# Substitutions in a minibinder against a 2'-5' RNA ligase

We start with a 67-residue minibinder that lays its third strand alongside a strand of its target, a 2'-5' RNA ligase from Flavobacteriaceae. Every structure and binding effect here is computed rather than measured.

Target sequence: MEKKYSIVFYSESVVAPVKEMKNLLKSKVPENWYSSCNSEAHITICEFTIDESQIDFVKQKLTKIANTLTPFQVVLNAFGFYETSNAFFISPSEDSKVVLQSIMKKTQNALKPLKMYKSIEPHMSIGRKLTPENLKIASGLFKTIYLEFECNQIVLRELEPFKQYFIIETFKFGSNPEPEFVQGSLF

Starting design: HGELEIVDAKVEPDGDKASVMVVGVVPTPEGNSVRGRQAFAPLSEVADPNAVDRARAAFRREVERVR

In silico complex, binder last:
């Protein structure tokens, strides 16, 4: 049976704060709903449809890729909007984009026999297919952002028949260096 | 500007260390300003019930310093 899959960067640390942002927007739009309002925060690498019998080969490649990677810090520092999809989103810093894009290209290339949607510019959506009114509301709610978090995994997700992705496997990065203490951040 | 509101603050074990995450929102006339940080600390530094409150206090001081 053919199934839809996505491969994303997923960090539990930003799920709750982004959910709060999505819920604030939901409370302000007239419909109390918008596309992606219930989805968990992520940065998409690619999406594809394959027969489920092929998924073990995908998992093997993702395991190899993740084992070559080291956890790294991501900074999210801007809001943006895509006119083509009417999406309102959070962007990584330029330095974070370089690292994210390198991993995205490596992952996409490793899966190359598959026909896929390839994400090029890393971004973390708040909402998609927003009406012009709802985009104005979103842009008025959020002025600036600065979130720092550790990116240490990619996940493989499957699309449920009810249009929500769920994680089927997590691929932790193979290096596990001791984190350095952030000066003045904790105590 | 409005007052900083901490909207997420947690300390979670991660092996022999802990993940410390704090997120706050500052309302401004032009919209909300969102700030947050994840950092790691030895379990010995966060092993008491006040660790989340200390993380909140440290984060509040940092935001006030840069405002």

Binder residues Asn32, Val34, Gly36 and Gln38 make backbone hydrogen bonds along the target between Leu141 and Glu148. On one side, the binder's second strand rests against a target helix at Ser13 and Pro17; elsewhere, its helices meet the target's tail at Leu186 and Phe187. We compare each design with the template, the best design so far.

1. M21N with P42Y is predicted to be strongly deleterious. In the template, binder Met21 rests on target Ser13, and binder Pro42 on target Phe181. The variant has no reliable pose, so we cannot tell whether the shorter, polar side chain or the altered loop is responsible.

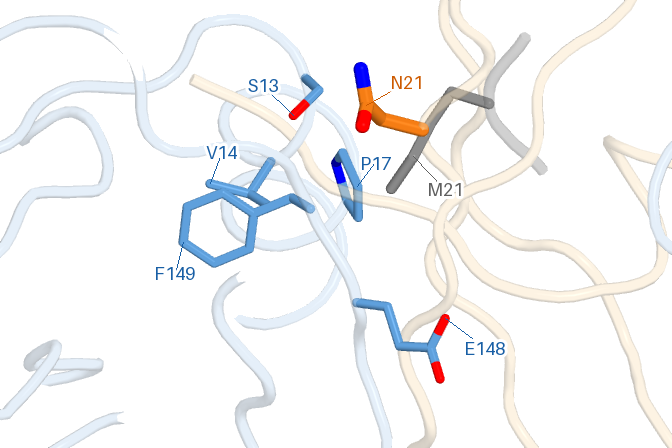
M21N laid onto the template's pose, with the old side chain gray, the new one orange and target residues, including Ser13 and Pro17, blue. The close-ups each come from a single predicted structure, whose polar contacts are dashed; only those that persist from model to model count as bonds in the text.

2. Combining V23D, G31E and E45D gives a design far inferior by the score. Binder Val23 had touched target Pro17 and Leu147, a nonpolar patch that probably suits a carboxylate poorly. Binder Gly31 had grazed the target near Leu141, and binder Glu45 lay against target Phe187. Without a dependable new pose, the cause stays open.

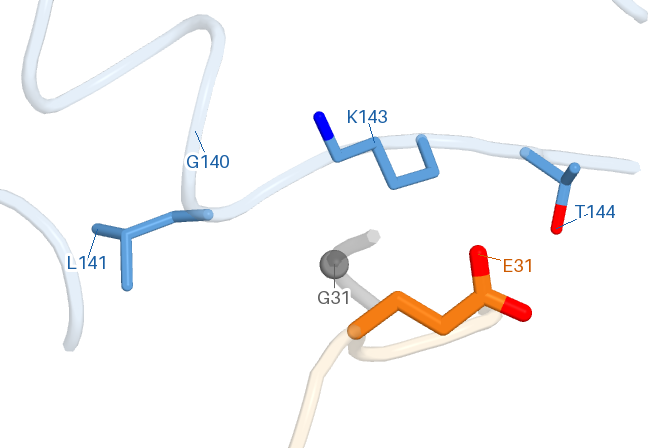
G31E near target Gly140, Leu141 and Lys143.

3. With K17R and V34I, we expect a much stronger binder. Arg17 keeps the lysine's contact with target Pro179 and adds a salt bridge to target Glu150. Ile34 preserves the strand pairing and the packing against target Met21 and Ile145, while its extra carbon extends the reach to Phe142. Either gain could matter, and both substitutions enter the template.

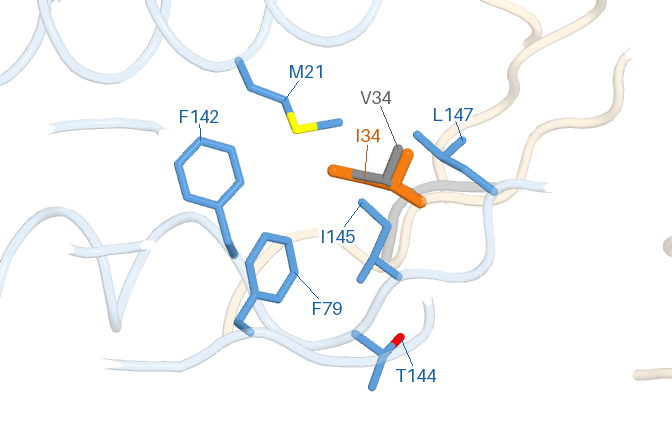
V34I among target Met21, Phe142 and Ile145.

4. Next come R17H, G31L and R35W, together predicted to be highly deleterious. No convincing pose emerges. Histidine, shorter and mostly uncharged, would probably lose the bridge to target Glu150. The other substitutions add bulk near target Leu141 and Tyr146, which may also hurt.

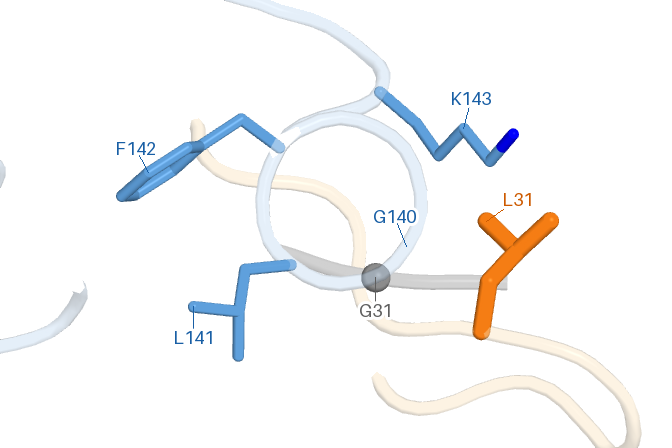
G31L beside target Gly140 through Lys143.

5. The pair V23T and N32V is predicted to be neutral. Thr23 touches target Ala16 as well as Pro17. Val32 gains packing against target Phe142 but lacks the asparagine's backbone bond to target Thr144. Gains and losses may cancel, and the template stays.

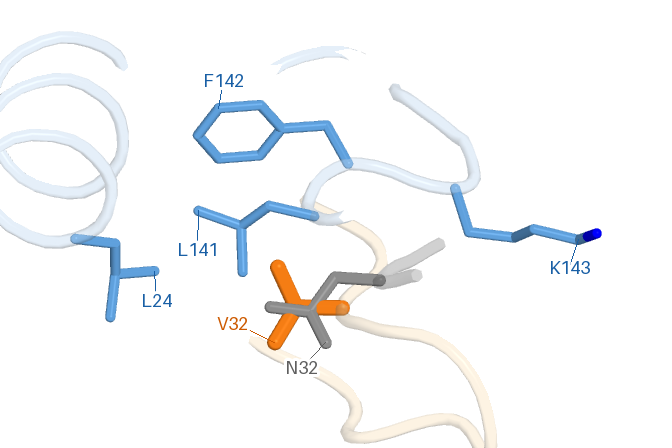
N32V with target Leu24, Leu141, Phe142 and Lys143.

6. A design carrying R17K, R35V and R37W is expected to be a much weaker binder. In the template, these arginines respectively bridge to target Glu150, lie against Tyr146 and bridge to Glu148. Poorer pairing with that acidic stretch is a plausible cause, though the variant cannot be placed with confidence.

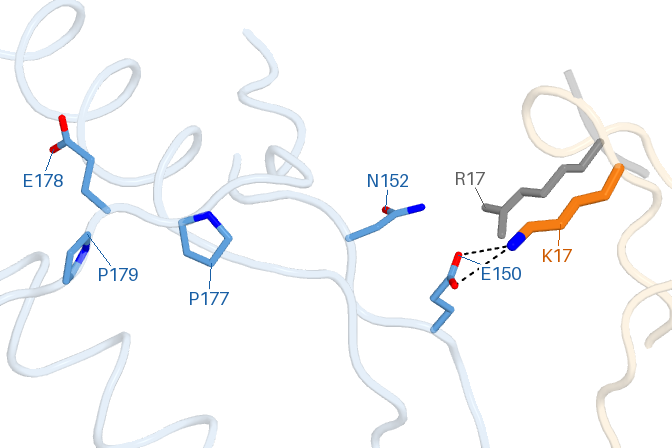
R17K near target Glu150 and Pro179.

7. Now V23T and N32V return with R35Y, and the result is superior by the score. Since the pair alone is neutral, the difference points to Tyr35, at least in this background. Like the arginine, it lies against target Tyr146, but an aromatic ring may fit that neighbor better. Binder Val32 now touches target Leu24. All three substitutions are carried forward.

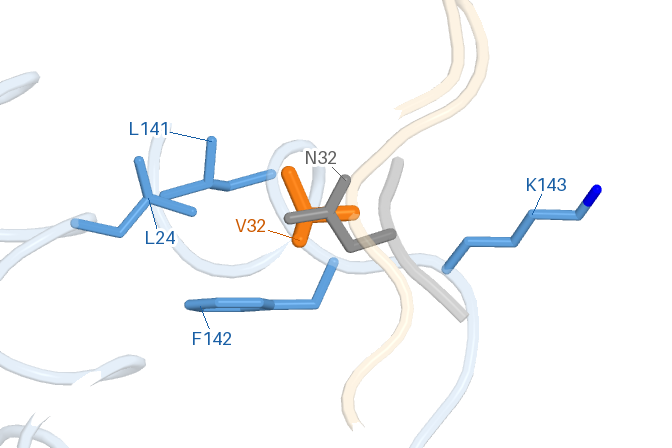
N32V and the surrounding target residues Leu24, Leu141 and Lys143.

8. T28Y plus Q38D is predicted to be deleterious. Tyr28 settles against target Lys143, which threonine only brushed. Asp38 retains the glutamine's contacts and adds a hydrogen bond to target Ser13. These contacts do not explain the decline.

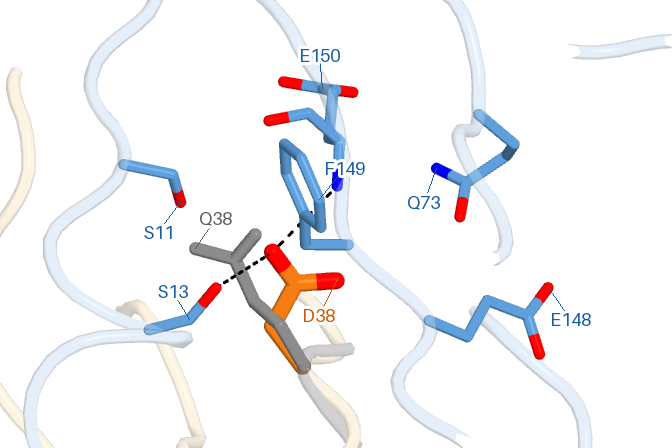
Q38D among target Ser13, Glu148, Phe149 and Glu150.

9. D8P and R61L leave the design far inferior by the score. Binder position 61 has no lasting target contact before or after. Pro8 loses the aspartate's contact with target Ala16, and nearby binder Lys10 loses its bridge to target Glu12. Proline lacks a backbone amide hydrogen and may distort this first strand.

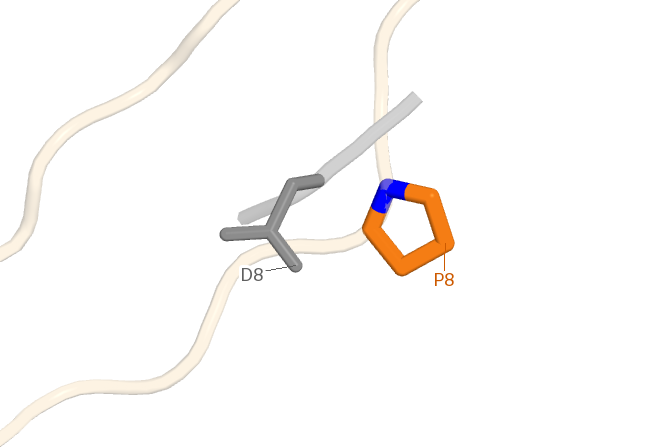
D8P, with the old binder laid onto the new pose and no target residue close enough to draw.

10. For F40R with E45A, the prediction is a weaker binder. Arg40 replaces packing against target Glu150 with a salt bridge, but binder Arg17 loses its own bridge there. The arginines may be competing for one partner. Binder position 45 makes no steady contact in either model.

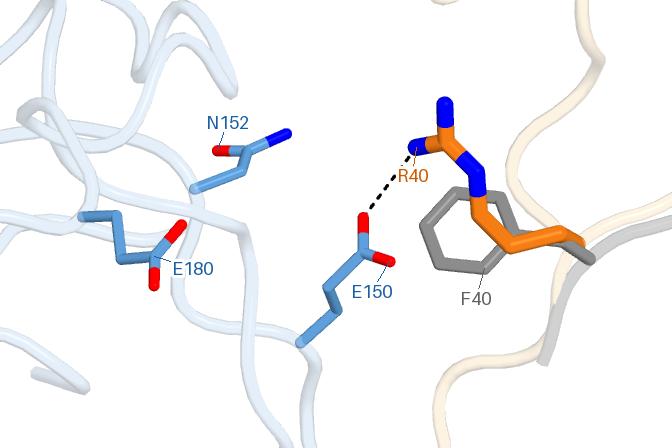
F40R near target Glu150, Asn152 and Glu180.

11. Together, K10F, R17V and E30D are predicted to be strongly deleterious. Asp30 gains a salt bridge to target Lys143, while the hydrophobic replacements give up the bridges to target Glu12 and Glu150 and find almost no packing in return. Those losses probably outweigh the gain.

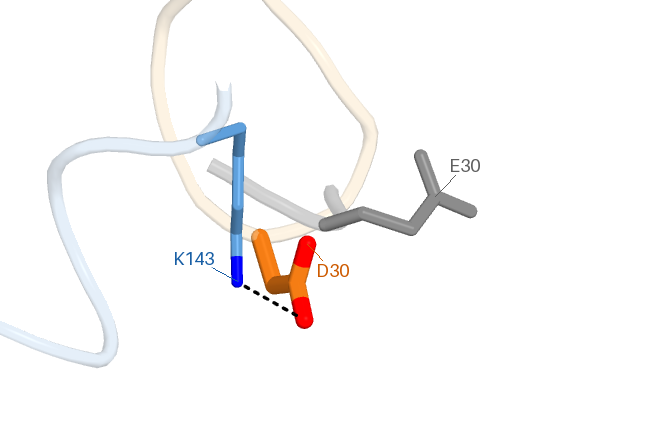
E30D beside target Lys143.

12. D8A with S33T is expected to make a much weaker binder. Ala8 no longer rests on target Ala16. Thr33 keeps one hydrogen bond to target Thr144 but loses the serine's bond to that residue's backbone, perhaps because the added methyl restricts how the hydroxyl can point.

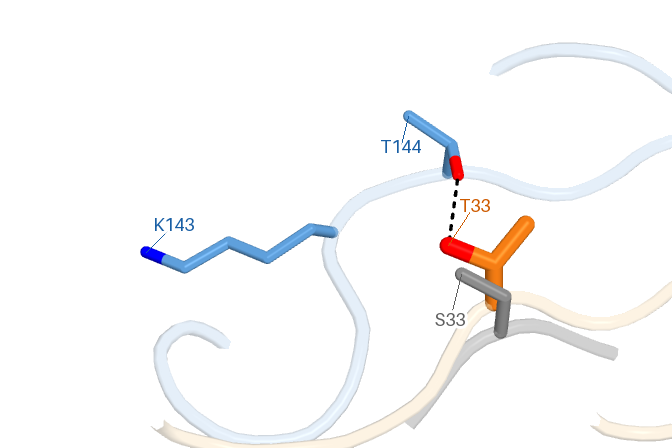
S33T beside target Lys143 and Thr144.

13. Pairing S33T with P42M gives a design far inferior by the score. Met42 picks up target Phe181, but Thr33 again misses the target's Thr144 backbone, and binder Tyr35 leaves target Tyr146. Two large declines cast suspicion on threonine, although it is never tested alone.

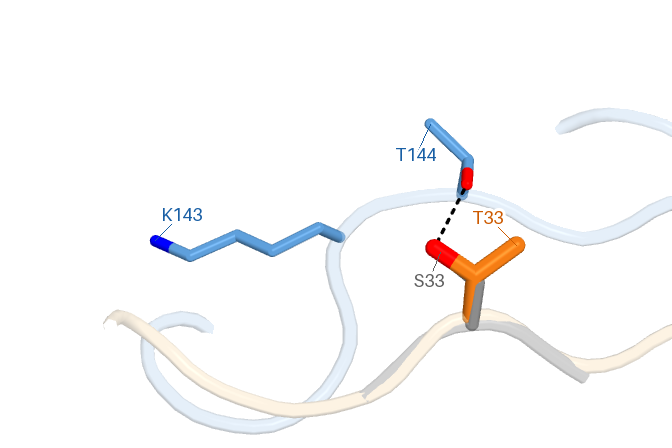
S33T in this design, with target Lys143 and Thr144.

14. The predicted effect of D14Q and G36H is neutral. Gln14 trades a salt bridge with target Lys172 for a hydrogen bond to target Glu150. His36 keeps the strand pairing and reaches target Ser13, Pro17 and Leu147. However, the pose shifts, and binder Asp8 and Lys10 lose their contacts with the target helix, possibly offsetting the gains. We keep the template.

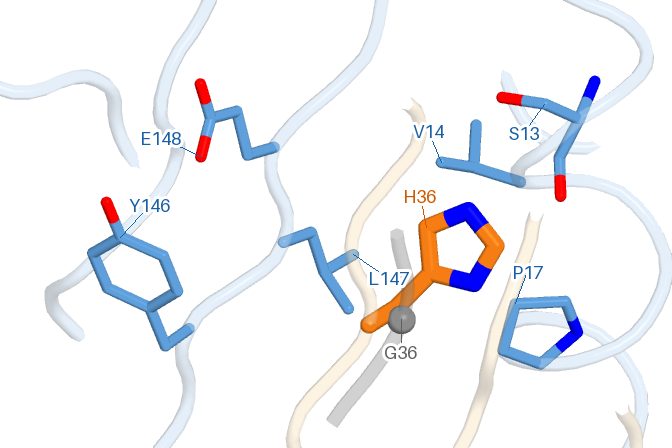
G36H among target Ser13, Pro17 and Leu147.

15. T23A with E62W is predicted to be beneficial. Where Glu62 had no stable contact, tryptophan reaches from the binder's second helix to target Tyr146 and Glu148. Ala23 gives up target Ala16 but still touches Pro17. The broad indole ring is a likely contributor, though the smaller alanine may help too. Both join the template.

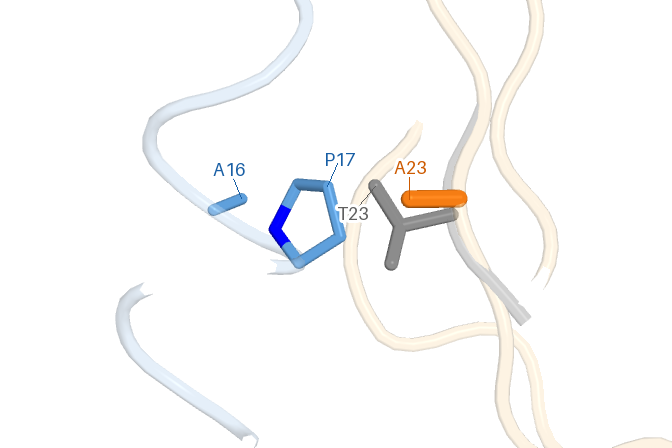
T23A beside target Ala16 and Pro17.

16. V20F and Q38E come out about level by the score. Phe20 loses the valine's contact with target Phe187, while Glu38 keeps the glutamine's packing against target Ser13 and Phe149 and its bonds to the target strand. Other tail contacts also disappear, suggesting that they count for little. The template is unchanged.

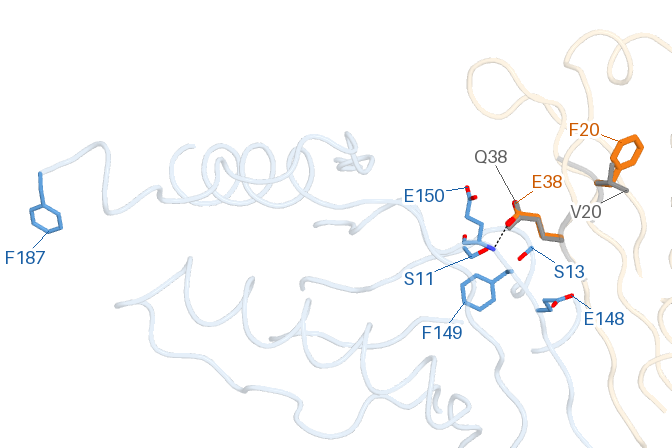
Q38E and V20F with target Ser13, Phe149, Glu150 and Phe187.

The best overall is design 15, expected to be a much stronger binder than the start. It differs by K17R, V23A, N32V, V34I, R35Y and E62W.

Final design: HGELEIVDAKVEPDGDRASVMVAGVVPTPEGVSIYGRQAFAPLSEVADPNAVDRARAAFRRWVERVR

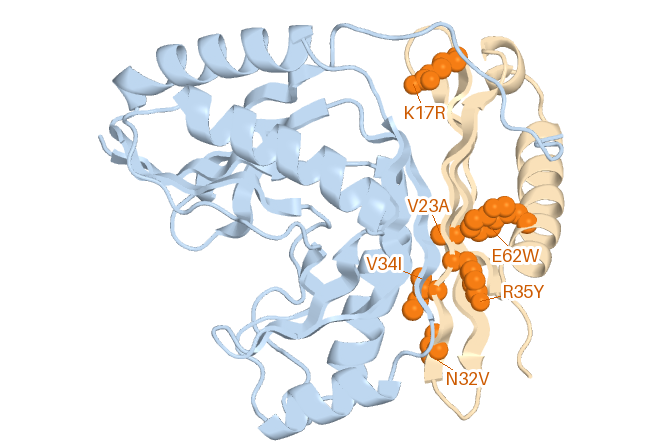
The final complex, with the target pale blue, the binder pale orange and side chains that differ from the start as orange spheres.

So what does this target want? The predictions favor a binder strand, residues 32 to 38, paired with the target's backbone. Along it, they favor isoleucine at 34 for the hydrophobic patch around target Met21 and Ile145, tyrosine at 35 against target Tyr146, and serine at 33 for target Thr144. Around that strand, they favor positive side chains at binder positions 10, 17 and 37, facing target Glu12, Glu150 and Glu148, with arginine preferred at 17. A large aromatic at binder position 62 does well together with a small residue at 23.

The predictions argue against removing those positive charges or adding a rival arginine at binder position 40, and against proline at 8, aspartate at 23 or 38, and threonine at 33. Each of these comes with other substitutions, so the warnings are firmer for the combinations than for any single residue.